# Fitting a nanobody to a RimI-like acetylase

How does a binder grip a surface where greasy side chains, acidic groups and bare backbone lie side by side? It has to cover the nonpolar patches without stranding polar atoms away from water. That is the problem at this site on the ribosomal protein S18 acetylase RimI-like enzyme from Allobranchiibius. Every structure and outcome here comes from computing and comparing models of the complex, with nothing measured in the laboratory.

Target sequence: MIRERRQQDLDLLCEIAAALDVAPSSMSGTDPRAWLERDAVELAWVYDMAPVHVAPTTNVVGHVQLYRPTEASSIPALAVCTGRPAGALLAIGRFLIKPQAHDYGIARHLLKQSRSYIQRQGKTAVLDLNANSYLTAEFCEKYGFVDLPCEDPAVAPMIYVG

Starting nanobody (VHH): QVQLAESGGGLVQPGGSLRLSCSASGGTSGLRNDGWYRQAPGKQRELVASIVSNSPTYTNYADSVKGRFTISRDNVEKRVYLEMNNLKPEDTAVYYCNALQSGKHYWGQGTQVTVSS

Folding the sequences together gives this model.
Amino acid sequence: MIRERRQQDLDLLCEIAAALDVAPSSMSGTDPRAWLERDAVELAWVYDMAPVHVAPTTNVVGHVQLYRPTEASSIPALAVCTGRPAGALLAIGRFLIKPQAHDYGIARHLLKQSRSYIQRQGKTAVLDLNANSYLTAEFCEKYGFVDLPCEDPAVAPMIYVG
Amino acid sequence: QVQLAESGGGLVQPGGSLRLSCSASGGTSGLRNDGWYRQAPGKQRELVASIVSNSPTYTNYADSVKGRFTISRDNVEKRVYLEMNNLKPEDTAVYYCNALQSGKHYWGQGTQVTVSS
Repeated sequence: MIRERRQQDLDLLCEIAAALDVAPSSMSGTDPRAWLERDAVELAWVYDMAPVHVAPTTNVVGHVQLYRPTEASSIPALAVCTGRPAGALLAIGRFLIKPQAHDYGIARHLLKQSRSYIQRQGKTAVLDLNANSYLTAEFCEKYGFVDLPCEDPAVAPMIYVG
Repeated sequence: QVQLAESGGGLVQPGGSLRLSCSASGGTSGLRNDGWYRQAPGKQRELVASIVSNSPTYTNYADSVKGRFTISRDNVEKRVYLEMNNLKPEDTAVYYCNALQSGKHYWGQGTQVTVSS
């Protein structure tokens, strides 16, 4: 089930990030912890498959975080590509799926949860494919995102339009 | 395979207006992100305007054309337009229609716009 990320989840998330076959390009040259903590976090969720009646165990197999625009992140580039103020946006980032985990719709649920939350905040959901693992343009298009042109080749932006 | 075709280019005096049109045919059922790029001799191709055609509609413009150019889309005719007003000699370029889908750019063959006395 999806739950808020806890501080103790970060070590496991670093292991997941380090084990990716294809790391997000924004993580290149950066240790996983620094990458996860680079931007101010609005909210972060994990997908925990631990049995609810077996405590205190965890089985985190997925992650997503939402972040507000900062000058130290890719959000200013996303704002330029959308033509919108950075304050009108929330970005979906640090999307992770544990390698070899059987995907029971984990990515779909995390993406839908994120866009629904952002819309309830009265904001526009954006993402940079290069700041996320697992997500492809084709996958995100199924869930209402479209590509945006961007002059910065390090940024592959998408915006939710329904 | 998506094929894009531009029309509407030509020679115009400074201060004049042109309307470019782009049509799509081929293997795509719809264009969701469309744009116009231009390339002047000796310069790199640059984005002029882009439009994401759904509710809500998103448009973006290069600073050099803001307030003078308007991008729009006719969803019934599947056409994208660039209305260019108050043209200047520095707008002289080959203008290319572009569709961006699934991380891939599709390009037209280009139409020449020349702004000269």

Each candidate is made from the incumbent, the best design so far, and judged against it.

## 1. R32L/S102A

What happens when R32L/S102A puts nonpolar side chains into the binder's CDR1 and CDR3 loops?

Result: The candidate is predicted to bind worse and is dropped. In the incumbent, Arg32 rests against target Val146, while Ser102 hydrogen-bonds to target Glu141 and Asp147 through its backbone and to Glu141 through its hydroxyl. Alanine lacks that hydroxyl, but the candidate cannot be placed reliably, and the pairing obscures each swap's share.

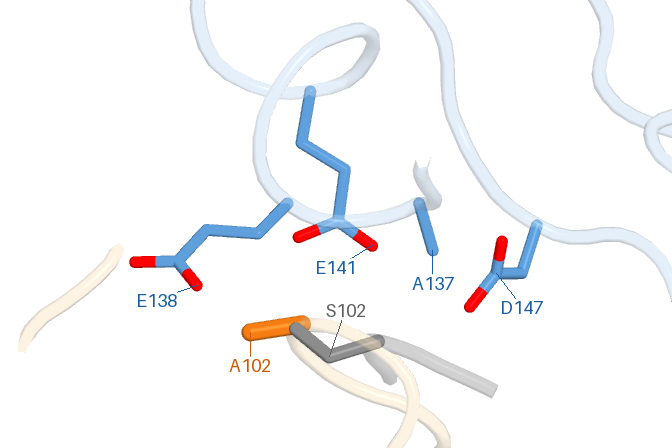
S102A, with the old side chain gray, the new one orange, and target Ala137, Glu138, Glu141 and Asp147 blue. Throughout, dashed lines are the polar contacts of just the one model drawn; a bond that most other predictions lack is treated as absent in the text.

## 2. S50R

How does S50R, a long, positively charged side chain in CDR2, fare?

Result: It underperforms in silico, so serine stays. Binder Ser50 touches Pro149 in a target loop. The arginine version has no dependable modelled position; its bulk and charge may be hard to house against a nonpolar ring.

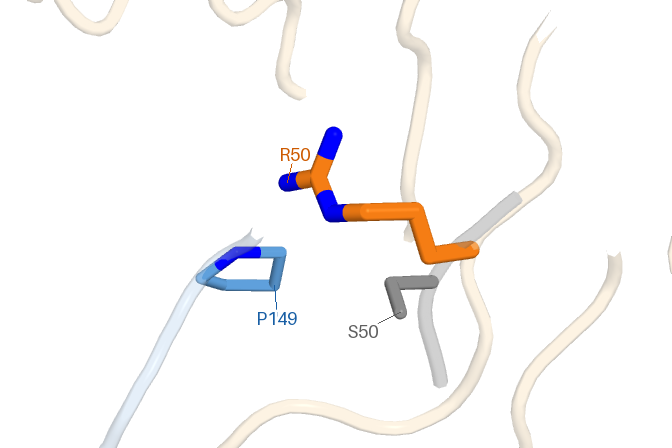
S50R beside target Pro149.

## 3. G103V

What does G103V do by adding a side chain in CDR3?

Result: The swap is predicted to destabilize the complex and is not kept. The backbone of binder Gly103 hydrogen-bonds to target Asp147. The new contacts are uncertain, but valine branches right beside the backbone and may disfavor the conformation that this bond needs.

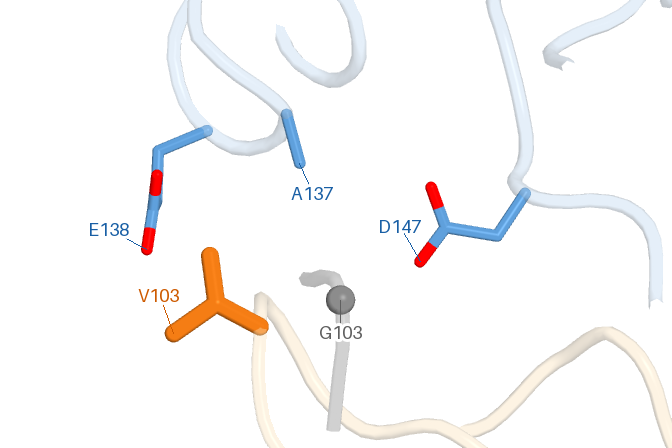
G103V laid onto the earlier design's pose, near target Ala137, Glu138 and Asp147.

## 4. R32I

Does R32I, a single nonpolar swap in CDR1, change the fit?

Result: Predicted binding is worse, and the incumbent stands. Binder Arg32 lies against target Val146, whereas the isoleucine version finds no convincing placement. A nonpolar neighbor apparently does not make any nonpolar side chain suitable. Arginine's reach, or its charge near an acidic surface, may matter.

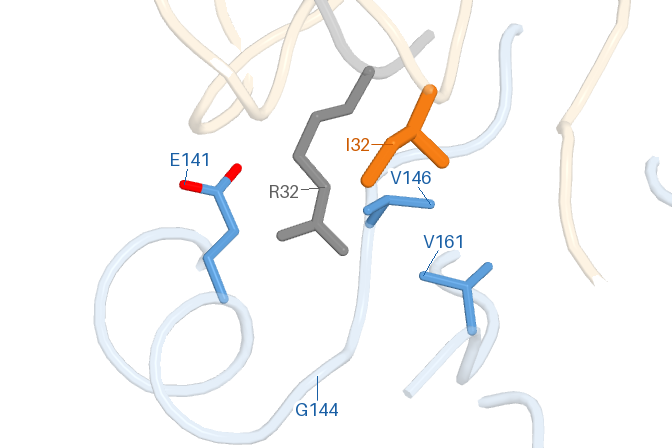
R32I with target Glu141, Gly144, Val146 and Val161.

## 5. Y58I

What follows when Y58I trades a CDR2 ring for a branched chain?

Result: This candidate underperforms in silico and is set aside. Binder Tyr58 lies against target Arg84, Ile159 and Val161. No trustworthy arrangement emerges with isoleucine, which probably cannot span that patch as a flat ring does.

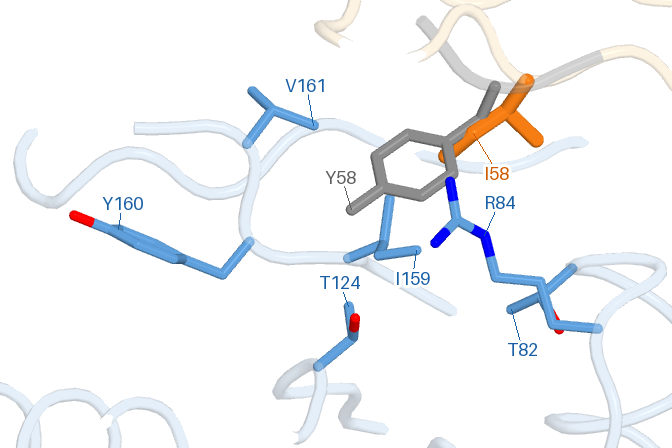
Y58I among target Arg84, Thr124, Ile159 and Val161.

## 6. Y58F

What follows when Y58F removes the hydroxyl from the same ring?

Result: The candidate is predicted to bind far better and becomes the incumbent. Binder Phe58 keeps target Arg84 and Ile159 as partners, though not Val161. Elsewhere, binder Leu31 gains contact with target Gly144, Val146 and Val161, and binder Ser50 eases away from target Pro149. Removing the hydroxyl may spare the cost of burying an unpaired polar group in this pose, or may let the loops settle differently.

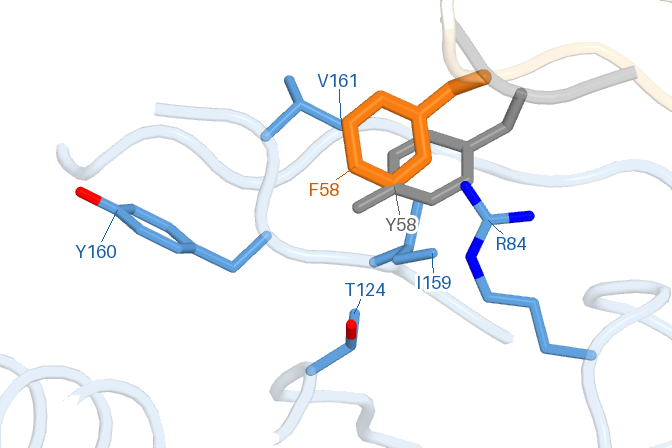
Y58F among target Arg84, Thr124, Ile159 and Val161.

## 7. V52L

How does the complex respond to V52L, which adds a carbon in CDR2?

Result: The complex is predicted to be destabilized, so valine remains. Binder Val52 touches target Val146 and Val161, while Leu52 meets only Val146. The longer side chain covers less of the patch, suggesting that shape matters more here than added hydrocarbon.

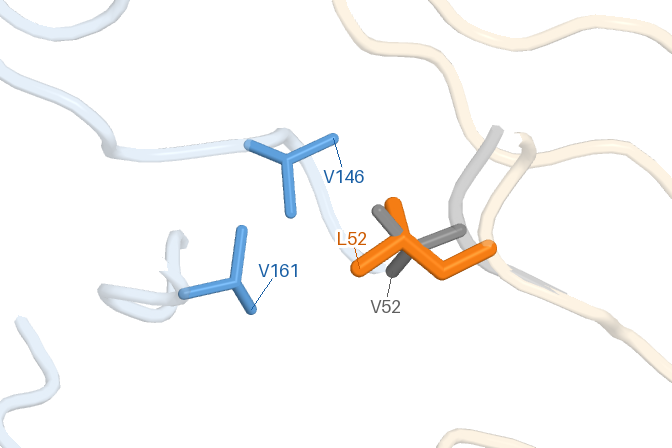
V52L with target Val146 and Val161.

## 8. S50A/F58V

What comes of S50A/F58V, which shrinks two CDR2 side chains?

Result: The pair underperforms in silico by a wide margin and is discarded. In the incumbent, Ser50 only grazes target Pro149, while Phe58 presses against target Arg84 and Ile159. The candidate's own contacts are unresolved. Losing the ring is a plausible cause, given Y58I, but neither swap is tested alone.

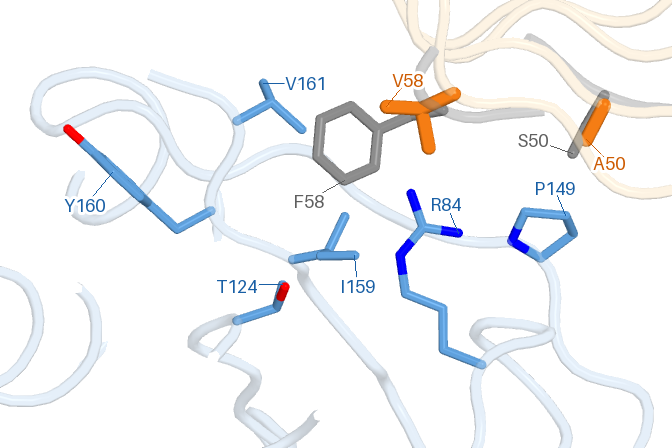
S50A/F58V laid onto the earlier design's pose, with target Arg84, Pro149, Ile159 and Val161.

## 9. N33L

What if N33L replaces a CDR1 amide with hydrocarbon?

Result: Binding is predicted to be far worse, and the swap is dropped. Binder Asn33 hydrogen-bonds to the backbone of target Asp147. Leucine cannot make that bond, and the candidate has no reliable placement. Its bulky nonpolar tip may also fit poorly against the polar strand, so the bond need not be the explanation.

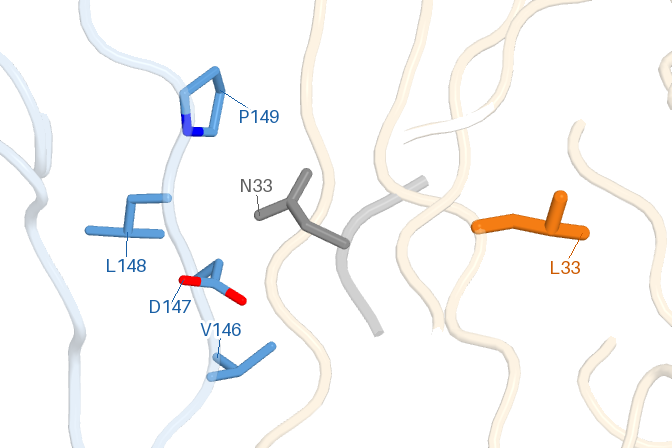
N33L laid onto the earlier design's pose, beside target Val146, Asp147, Leu148 and Pro149.

## 10. L31R/Q101S

Where does L31R/Q101S lead, with a new charge in CDR1 and a shorter side chain in CDR3?

Result: It performs about the same in silico, and the incumbent stays. Binder Arg31 keeps leucine's contacts with target Gly144 and Val146 but loses Val161. Binder position 101 only skims target Glu141 and Asp147 either way. The hydrogen bond from binder Asn33 to target Asp147 also disappears, hinting that it is dispensable.

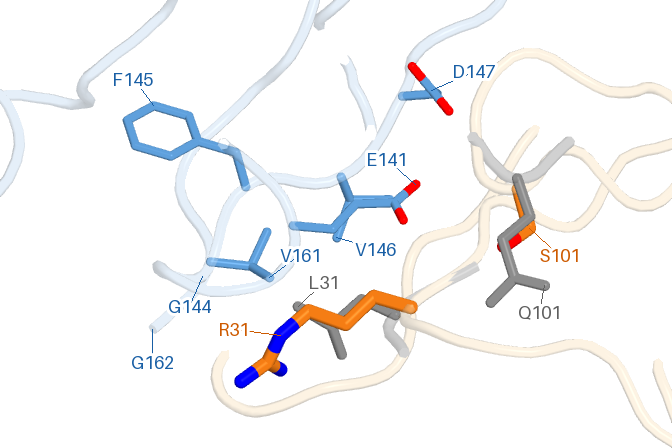
L31R/Q101S with target Glu141, Gly144, Val146, Asp147 and Val161.

## 11. L100I

Does it matter that L100I moves a side-chain branch in CDR3?

Result: The swap is predicted to stabilize the complex and is carried forward. Binder Ile100 keeps contact with target Asp147 and Pro149 but gives up Leu148. Binder Leu47, in the framework, gains contact with target Cys150 and a backbone hydrogen bond to Glu151. In CDR1, Arg32 returns to target Val146 as Leu31 leaves its patch. The benefit probably comes from this wider resettling.

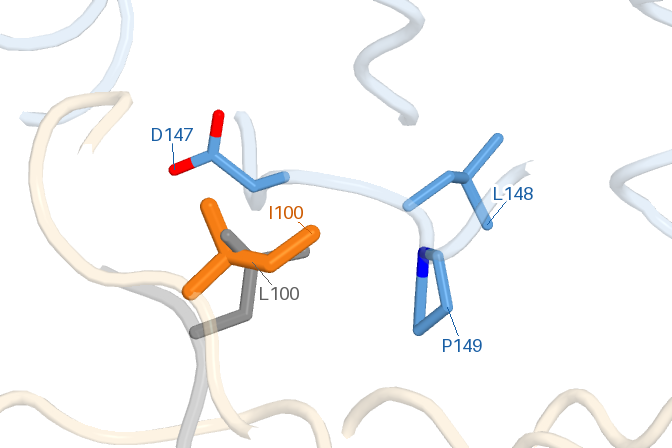
L100I beside target Asp147, Leu148 and Pro149.

## 12. Q101E

What is the effect of Q101E, a negative charge in CDR3?

Result: Predicted binding is essentially unchanged, so glutamine stays. Either residue has only glancing contact with target Glu141 and Asp147, which may be why the like charges bring no evident penalty.

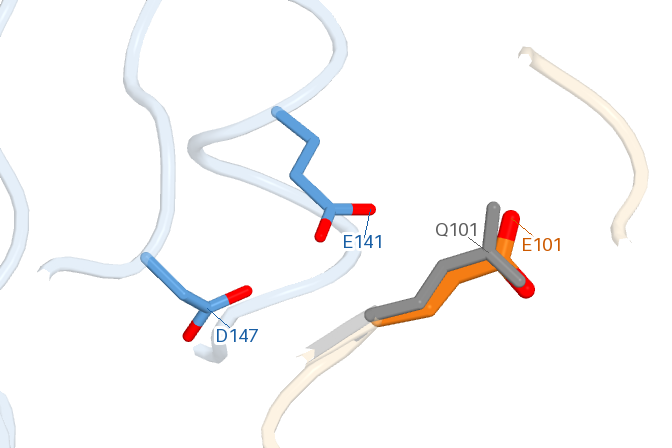
Q101E near target Glu141 and Asp147.

## 13. N33A/P56T

How does N33A/P56T fare, trimming a CDR1 side chain and replacing a CDR2 proline?

Result: It outperforms the incumbent in silico and takes its place. Binder Asn33 by now simply touches target Asp147, and Ala33 does likewise. Where binder Pro56 hardly reaches target Val161, Thr56 rests against it and forms a backbone-to-backbone hydrogen bond. Binder Ser55 also pairs with that backbone, and binder Asn54 bonds to the backbone of target Gly162. Replacing proline frees the chain and supplies a backbone NH, plausibly allowing this pairing, though neither swap can be credited alone.

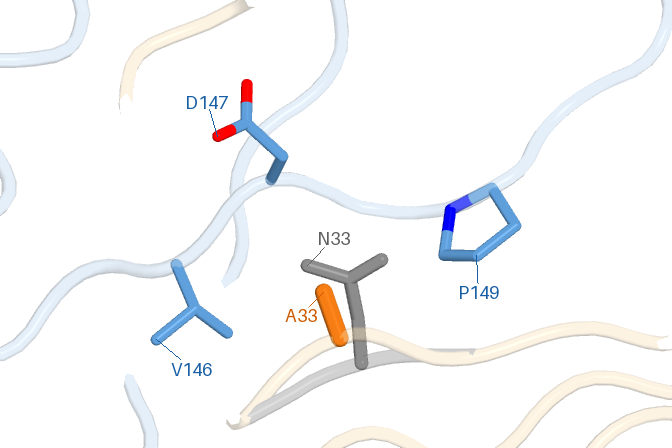
N33A beside target Val146, Asp147 and Pro149.

## 14. R32F/G103W

What happens when R32F/G103W brings aromatic rings into CDR1 and CDR3?

Result: The pair is predicted to destabilize the complex greatly and is rejected. The incumbent's Arg32 touches target Val146, and its Gly103 backbone bonds to target Asp147. The candidate's orientation is too uncertain to show what replaces these contacts. Either rigid ring could be responsible, since single swaps at both positions also underperform.

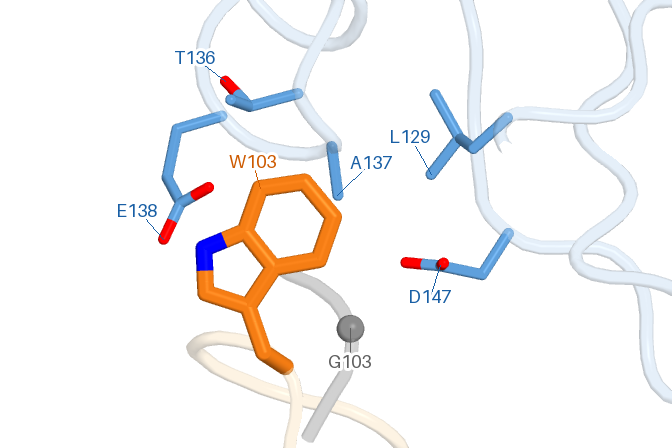
G103W laid onto the earlier design's pose, near target Leu129, Ala137, Glu138 and Asp147.

## 15. F58Y/G103R

What does F58Y/G103R do by restoring the CDR2 hydroxyl and adding a positive charge to CDR3?

Result: The candidate is predicted to bind about as well, and the incumbent is kept. Like Phe58, binder Tyr58 touches target Arg84, Thr124, Ile159 and Val161, and it adds a hydrogen bond to Thr124. Binder Arg103 retains the backbone bond to target Asp147, forms a salt bridge with it, and reaches target Leu129, Ala137 and Ala156. A flexible side chain can therefore fit here in the model. The contacts do not explain the lack of gain; the swaps may offset each other.

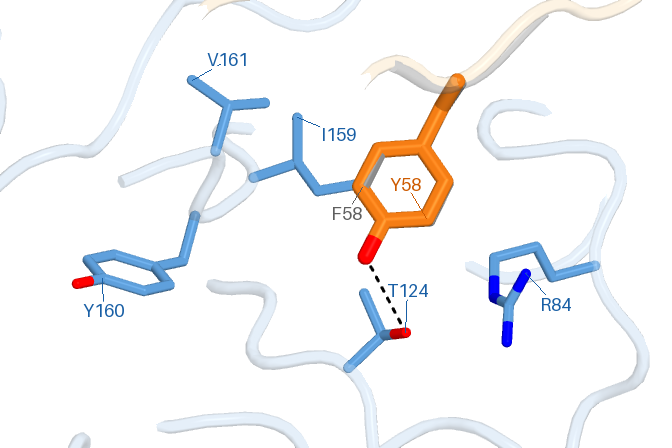
F58Y among target Arg84, Thr124, Ile159 and Val161.

## What does this target want from a binder?

The best design overall is candidate 13, which carries N33A/P56T/Y58F/L100I. It is predicted to bind far better than the start, and its interface is modelled with confidence.

Final sequence: QVQLAESGGGLVQPGGSLRLSCSASGGTSGLRADGWYRQAPGKQRELVASIVSNSTTFTNYADSVKGRFTISRDNVEKRVYLEMNNLKPEDTAVYYCNAIQSGKHYWGQGTQVTVSS

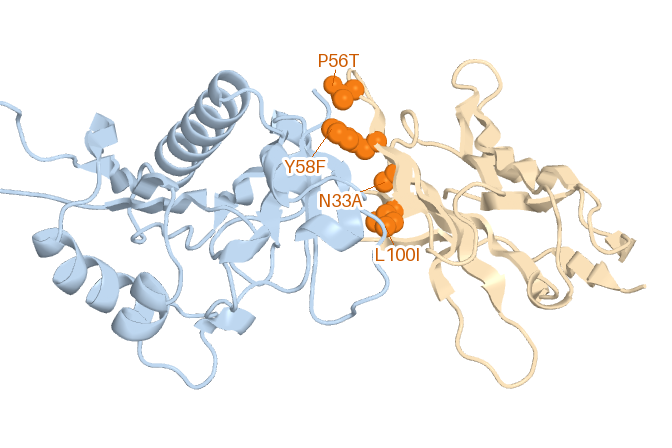
The final complex, with the target pale blue, the binder pale orange and side chains that differ from the start as orange spheres.

The predictions favor closely fitted nonpolar side chains. Binder position 58 calls for an aromatic ring over target Arg84, Thr124, Ile159 and Val161, with phenylalanine best supported. Binder Val52 suits target Val146, Leu148 and Ile159, and binder Ile100 suits target Asp147 and Pro149. Small residues are favored at binder positions 33 and 50, and arginine at 32, while 101 tolerates the polar alternatives tried.

They also favor hydrogen bonds involving backbone. Binder residues 54 to 56, with threonine in place of proline, engage target Val161 and Gly162. Binder Ser102 and Gly103 hold target Asp147, with the serine also bonding to Glu141. From the binder's framework, Asn60 reaches target Val80 and Cys81, and Leu47 reaches target Glu151.

In the binder, the predictions argue against branched aliphatic residues at 32 and 58, leucine at 33 or 52, arginine at 50, and valine at 103. Tryptophan at 103 and phenylalanine at 32 are suspect too, though they are tested only together.